# Designing a minibinder against a Dyadobacter DUF4174 protein

The target is a DUF4174 domain-containing protein from Dyadobacter, and the sequence used may be just one domain of it. The site is a mostly helical stretch combining small alanines with long, charged side chains.

Target sequence: MMIAIIAAESPRQVLLFYTNSGLEKQKSQMAILNARRKDIRERDIQVSQYSSTRNDLSEWKKWDVDSVNAFTFILVGRDGGEKLRSSEVVSAEKLFGLIDAMPMRKDEMRRNENNKPR

Starting binder, 92 residues: SLFEELFELLENAENEEDLKELQSRIYDTIQLAVQMIEQSGMPEEEQDPRIDKMYNMFIRQAKALNKGDLEEAKEIARELIEYMKEVVEEIV

Predicted starting complex, target first:
Amino acid sequence: MMIAIIAAESPRQVLLFYTNSGLEKQKSQMAILNARRKDIRERDIQVSQYSSTRNDLSEWKKWDVDSVNAFTFILVGRDGGEKLRSSEVVSAEKLFGLIDAMPMRKDEMRRNENNKPR
Amino acid sequence: SLFEELFELLENAENEEDLKELQSRIYDTIQLAVQMIEQSGMPEEEQDPRIDKMYNMFIRQAKALNKGDLEEAKEIARELIEYMKEVVEEIV
Repeated sequence: MMIAIIAAESPRQVLLFYTNSGLEKQKSQMAILNARRKDIRERDIQVSQYSSTRNDLSEWKKWDVDSVNAFTFILVGRDGGEKLRSSEVVSAEKLFGLIDAMPMRKDEMRRNENNKPR
Repeated sequence: SLFEELFELLENAENEEDLKELQSRIYDTIQLAVQMIEQSGMPEEEQDPRIDKMYNMFIRQAKALNKGDLEEAKEIARELIEYMKEVVEEIV
């Protein structure tokens, strides 16, 4: 294992895109994430919310999010790649299950086991 | 008061659309209650059990409403409004 791999520190991202008609789904999704704040922090997940009523819609364009969908959930890995896209609310179990199956996450969990605090 | 308004919305709710409006108002009230907890000198620990309980009850209520179980959704909403009121009164 090369010494230099510790330098990759980009957070995982959960991106929520919603229109006014998607507010119900956005609130449900945020409640799910907020109920699991410790698990979100443990996995280094940054949550960002983008309303269609904002003046700047550049993130909608960047991720090819169509405002025809009232709600869009995107998971972005540490490598900047899209790992999940859903027009429906995503359960905590699905989100964490997907992340925990990733090779980079498995390596992180192994390192944390070996570096237990005293 | 805010809780009186929530109980009135609950009492008058007759259909799914009424309950969705109530659900949205409950969510906003949870955000206020969480802000009050955090301002009251919450310990450095990131998970206050009262915060977790409010969000988990909200999730249960949302699931019941999505399945069309209006009686269950109303029951959970009542319990959640009562709990939020207890939490806020405890802080004052």

Nothing here has been measured: the structures are predictions, and every binding outcome is inferred from them.

The binder starts out using its second and third helices. Its Tyr27, Tyr55, Phe58 and Ile59 gather around target Ala31. To one side, binder Lys20 pairs with target Glu24, while binder Ser24 and Asp28 engage target Lys27. To the other, binder Ile51 and Gln47 rest against target Arg37 and Lys38. Each variant adds substitutions to the incumbent, meaning the best design so far.

## The Ala31 patch and its charged flanks

Against the incumbent, I51E is predicted to leave binding about unchanged. Binder Ile51 lies against target Arg37, and glutamate replaces that packing with a salt bridge. An exposed ion pair may be worth little more than the nonpolar contact it displaces. The starting design stays.

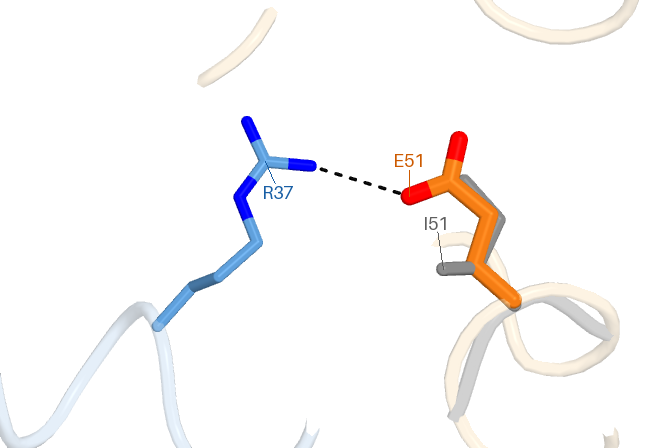
I51E beside target Arg37, with the old side chain in gray, the new one in orange and target residues in blue. Only one of the repeated predictions is pictured each time, with dashes for its possible hydrogen bonds; only those that persist from model to model count as bonds in the text.

With Q23R/F58V in place, predicted binding falls. Binder Gln23 only grazes target Glu24, whereas arginine forms a salt bridge with it, but Val58 hardly reaches the target Ala31 that Phe58 covers. The pose shifts: binder Lys20 loses Glu24, and binder Asp48 pairs with target Arg37 and Lys38. The new ion pairs apparently cannot make up for the losses, though neither substitution is isolated.

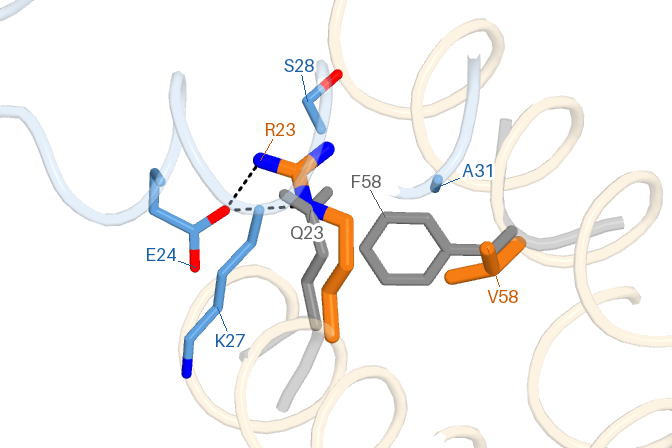
Q23R/F58V with target Glu24, Lys27, Ser28 and Ala31.

Predicted affinity for the Y27S/E46H variant goes down sharply, and the complex cannot be modelled reliably. Binder Tyr27 lies across target Lys27 and Ala31, while Glu46 has no lasting target contact. That makes the lost ring the likelier cause, although His46 could contribute.

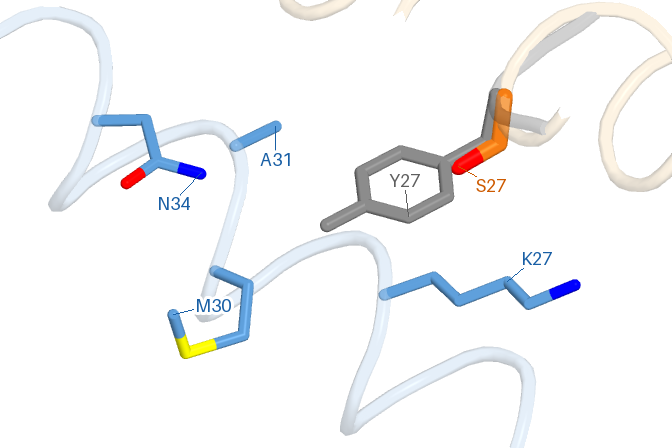
Y27S laid onto the earlier design's pose, with target Lys27, Met30, Ala31 and Asn34.

The binder with A62L is a weaker predicted hit than the incumbent. Binder Ala62 just brushes target Ser28, and leucine makes fuller contact with it. The added contact does not explain the drop; perhaps a bulky hydrophobe crowds this small polar residue.

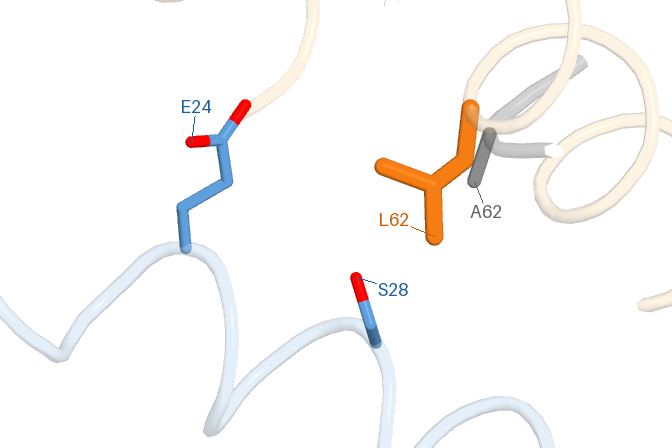
A62L with target Glu24 and Ser28.

Next is F58L, which gives a far looser predicted binder than the incumbent. Leucine keeps only a glancing contact with target Ala31, and binder Tyr27 loses its own contact there too. Hydrophobicity alone seems insufficient: the broad ring may both cover the alanine and help seat its neighbors.

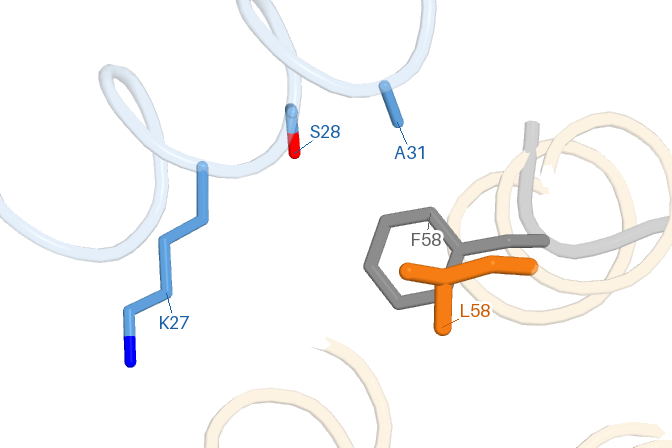
F58L with target Lys27, Ser28 and Ala31.

What Q47K/I51F does to predicted binding is reduce it greatly. Binder Gln47 rests on target Lys38, but Lys47 finds no steady partner. Phe51 still meets target Arg37, while the distant salt bridge from binder Lys20 to target Glu24 disappears. A lysine near this basic stretch could be repelled, and the larger ring could disturb the fit; the pair cannot separate these possibilities.

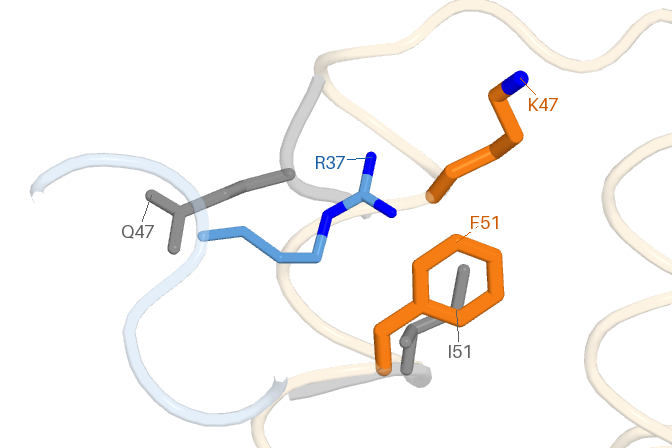
Q47K/I51F with target Arg37, the old binder laid onto the new pose.

## The surface from Lys27 to Arg37

Against the incumbent, Y55M/F58V is predicted to make a much poorer binder, with no dependable docking arrangement. Binder Tyr55 spans target Ala31, Asn34 and Ala35 and hydrogen-bonds to Asn34, while Phe58 also covers Ala31. Alanines offer little surface of their own, so replacing both rings with smaller aliphatic groups probably leaves this patch poorly filled.

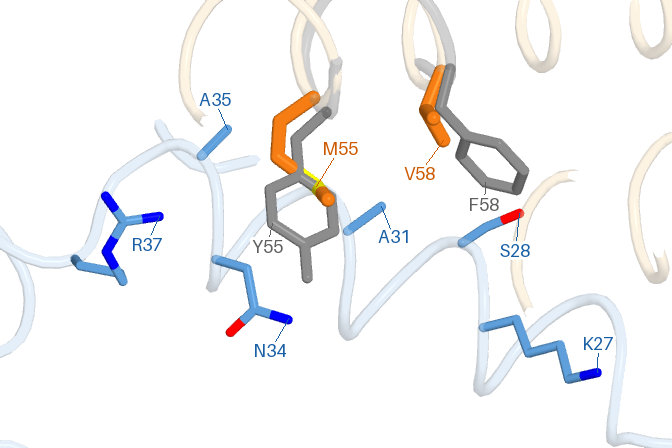
Y55M/F58V laid onto the earlier design's pose, with target Lys27, Ser28, Ala31, Asn34, Ala35 and Arg37.

With I51M/F58A in place, modelled binding falls steeply and the binder's placement becomes uncertain. Methionine could plausibly take over from Ile51 against target Arg37, but alanine has little of Phe58's reach toward target Ala31. Given F58L, I suspect position 58, though both substitutions may matter.

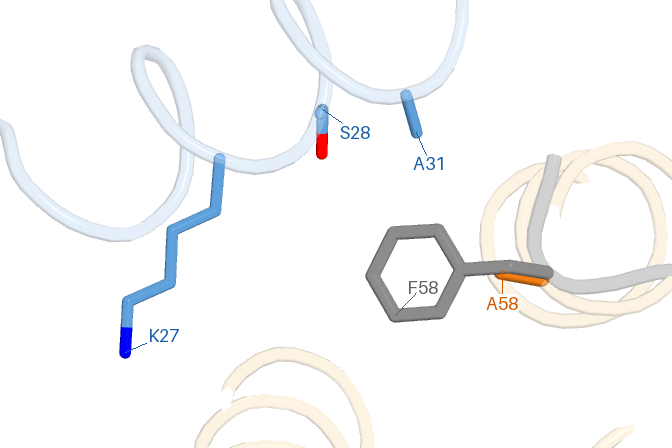
F58A with target Lys27, Ser28 and Ala31.

Predicted affinity for Y27K/D52E drops a long way, again without a trustworthy pose. Binder Asp52 is only marginally in contact with target Ala35. Replacing binder Tyr27 looks more disruptive, because it removes a ring from target Lys27 and Ala31 and brings a positive charge toward that lysine.

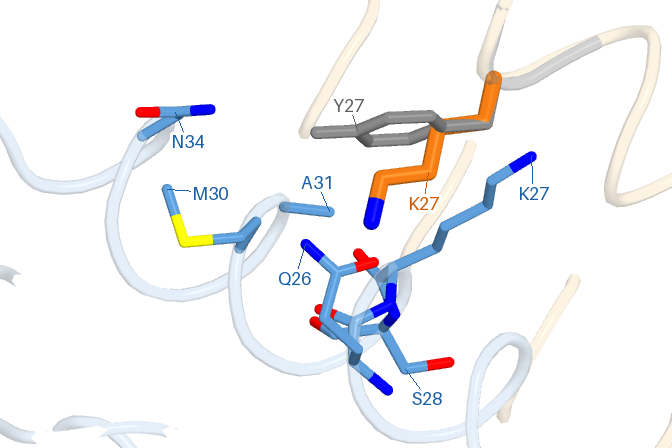
Y27K laid onto the earlier design's pose, with target Gln26, Lys27, Ser28, Met30, Ala31 and Asn34.

The I51W binder comes out as a weaker predicted hit than the incumbent. Tryptophan lies against target Arg37 just as isoleucine does, so the contacts give no clear reason. Indole can stack well on arginine, but its bulk may be awkward here.

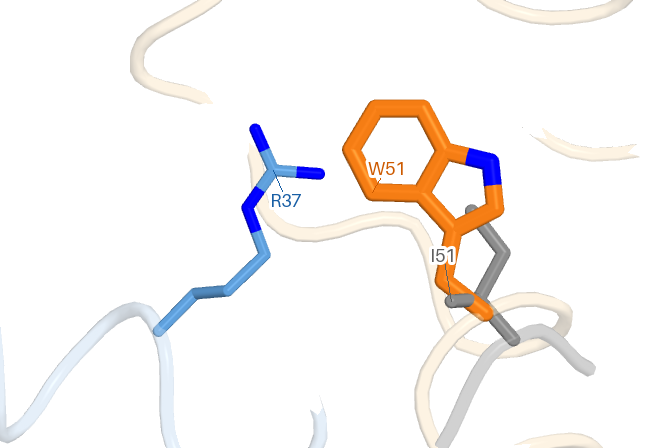
I51W beside target Arg37.

Then comes Y55S, predicted to bind far more loosely than the incumbent. No reliable complex emerges once binder Tyr55 stops covering target Ala31, Asn34 and Ala35. Serine keeps a hydroxyl on a much shorter side chain, which suggests that this design depends on the ring's reach and surface.

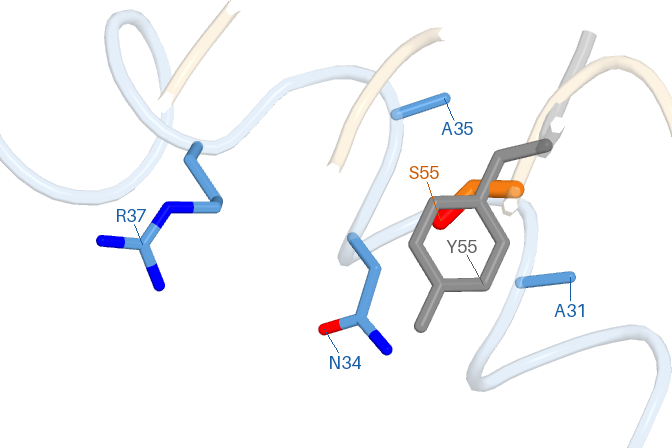
Y55S with target Ala31, Asn34, Ala35 and Arg37.

The effect of Y27F/D52E on predicted binding is to improve it. Binder Phe27 keeps tyrosine's contacts with target Lys27 and Ala31 and adds target Met30, a good nonpolar partner for a ring without a hydroxyl. Glu52, like aspartate, only skims target Ala35. The visible gain is at position 27, but neither substitution is tested alone, so they share the credit. Both carry forward in the new incumbent.

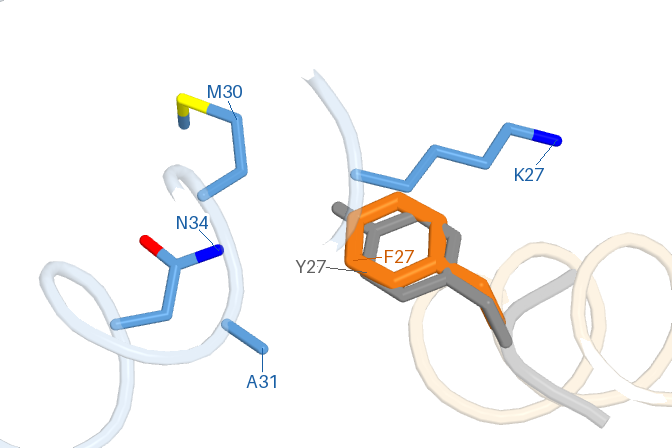
Y27F with target Lys27, Met30, Ala31 and Asn34.

## The two ends of the site and the rings between them

Against this incumbent, E45W/Q47M is predicted to bind about equally well. In the incumbent's model, binder Gln47 touches target Arg37 and hydrogen-bonds to the backbone of target Asn34, Ala35, Arg37 and Lys38, while binder Glu45 has a backbone hydrogen bond with target Arg41. Met47 instead lies against Lys38 and Arg41, Trp45 grazes Arg37, and binder Ile51 regains Arg37. Packing seems to offset the lost hydrogen bonds, and the incumbent stays.

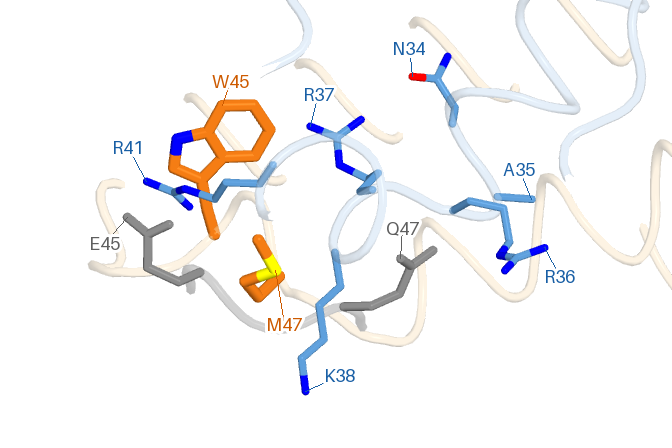
E45W/Q47M with target Asn34, Ala35, Arg36, Arg37, Lys38 and Arg41.

With K20R/Y55F in place, predicted binding stays roughly level. Binder Arg20 preserves lysine's packing and salt bridge with target Glu24. Phe55 still covers target Ala31, Asn34 and Ala35, losing only the hydrogen bond to Asn34. Unless the two effects cancel, the ring matters more than its hydroxyl. Neither substitution is kept.

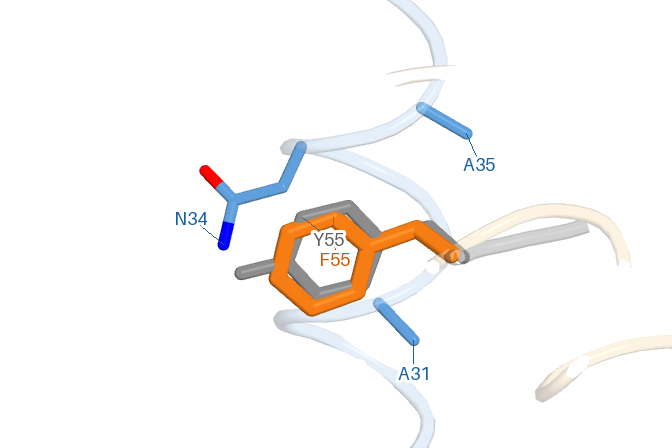
Y55F with target Ala31, Asn34 and Ala35.

Predicted affinity for the N66D variant stays about the same. Binder Asn66 is at the very edge of contact with target Glu24, and aspartate puts a like charge near it. Solvent probably screens the repulsion at this rim. Asn66 is retained.

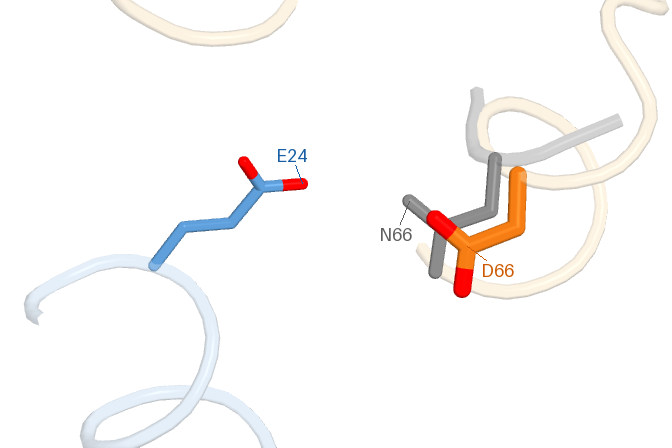
N66D beside target Glu24.

The binder with Q47M/Y55I is a much weaker predicted hit, and its position on the target is unresolved. Methionine cannot make Gln47's side-chain hydrogen bonds to the target backbone, but it was tolerated alongside Trp45. Suspicion therefore falls on Ile55, whose short, branched side chain is a poor stand-in for a ring across target Ala31, Asn34 and Ala35.

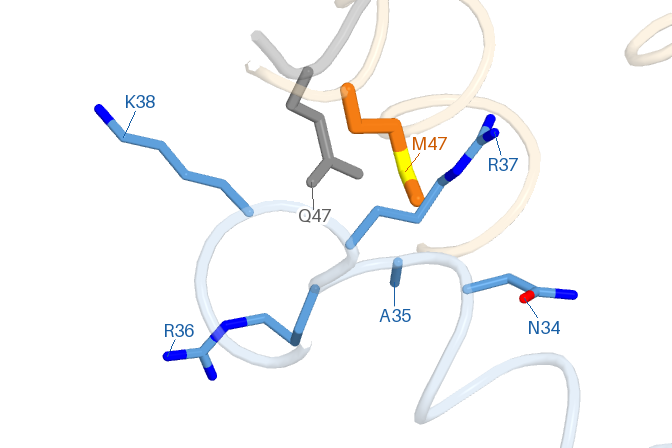
Q47M laid onto the earlier design's pose, with target Asn34, Ala35, Arg36, Arg37 and Lys38.

Q47Y, in turn, is predicted to bind about as tightly as the incumbent. Tyrosine gives up glutamine's hydrogen bonds to the target backbone and its contact with target Arg37, settling against Lys38. Meanwhile binder Glu46 forms a salt bridge with target Arg41, and binder Ile51 meets Arg37. This end seems to have several equivalent arrangements, and the incumbent stands.

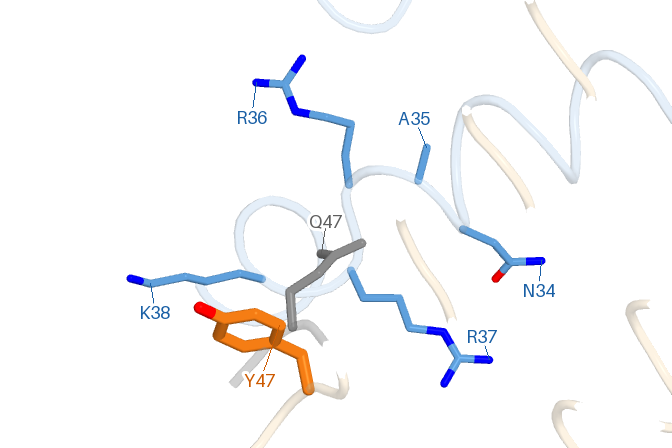
Q47Y with target Asn34, Ala35, Arg36, Arg37 and Lys38.

What F58Y does to predicted binding is strengthen it. Tyrosine keeps the ring on target Ala31, and new salt bridges link binder Glu44 to target Arg41 and binder Asp48 to target Arg37. In exchange, binder Lys20 draws away from target Glu24, Phe27 leaves Ala31, and Gln47 loses its bond to the target Ala35 backbone. No hydrogen bond from the new hydroxyl is evident, so the benefit may come from a subtle reseating. Tyr58 joins the incumbent.

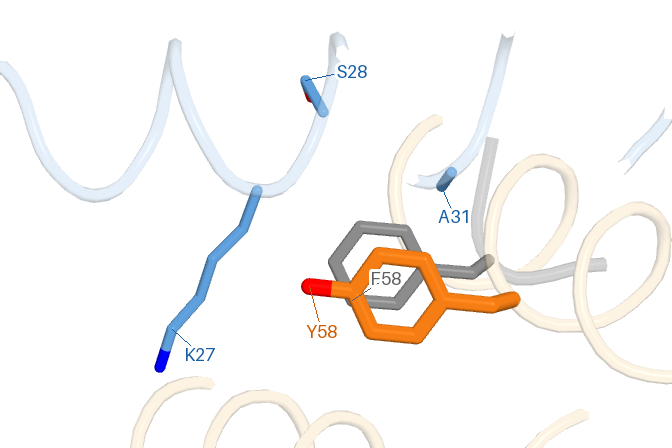
F58Y with target Lys27, Ser28 and Ala31.

Against that incumbent, K20R/Y55S is predicted to leave a poorer binder. Arg20 restores a salt bridge to target Glu24, which Lys20 now only brushes. Ser55 still contacts target Ala31, Asn34 and Ala35, presumably over less area, and binder Glu52 loses its packing against target Arg37. The earlier Y55S result points to the missing ring, although this time a defined pose survives. The incumbent is kept.

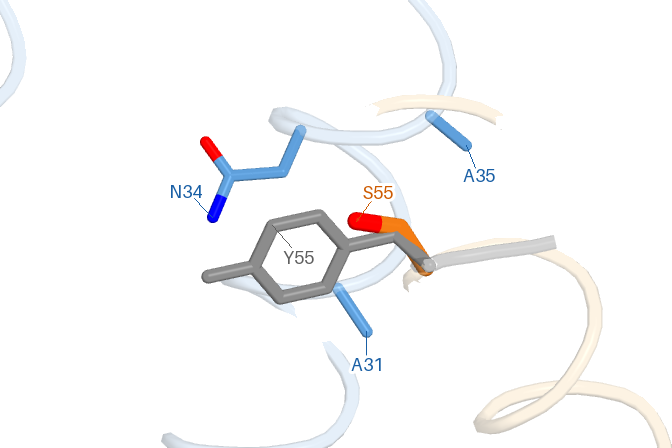
Y55S with target Ala31, Asn34 and Ala35.

## The complete interface

The best design overall carries Y27F/D52E/F58Y. It is predicted to bind far better than the start, and its interface is modelled with confidence.

Final binder: SLFEELFELLENAENEEDLKELQSRIFDTIQLAVQMIEQSGMPEEEQDPRIEKMYNMYIRQAKALNKGDLEEAKEIARELIEYMKEVVEEIV

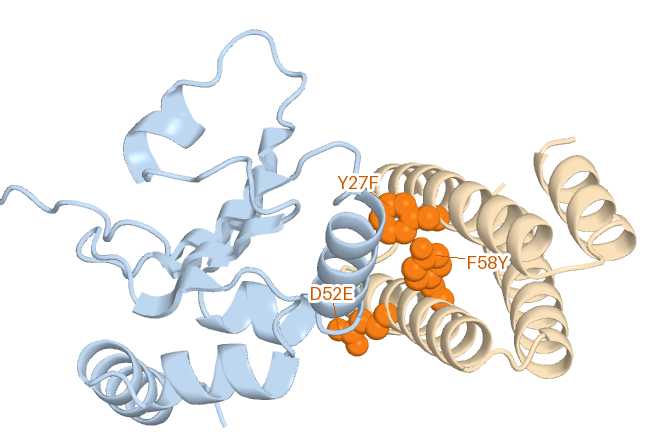
The whole final complex, with the target in pale blue, the binder in pale orange and side chains that differ from the start as orange spheres.

The predictions favor aromatic rings at binder positions 27, 55 and 58. Phe27 lies against target Lys27, beside a hydrogen bond from binder Ser24. Tyr55 covers target Ala31, Asn34 and Ala35, and phenylalanine appears acceptable there too. At 58, tyrosine is preferred to phenylalanine over Ala31, with binder Ile59 completing the patch against target Ala31 and Ile32.

At the basic end, the final model uses acidic side chains. Binder Glu38 and Asp48 pair with target Arg37, and Glu44 and Asp48 with target Arg41. Binder Glu52 lies along target Ala35, Arg36 and Arg37 and hydrogen-bonds to the backbone of Arg37 and Lys38. These contacts are not tested individually. Position 51 accepts isoleucine or glutamate, and 47 tolerates varied uncharged residues.

Above all, the predictions favor keeping the three rings, since every variant that replaces one with a nonaromatic residue fares worse, even when it gains salt bridges. They also argue against tryptophan at 51, leucine at 62, and lysine at 47 combined with phenylalanine at 51.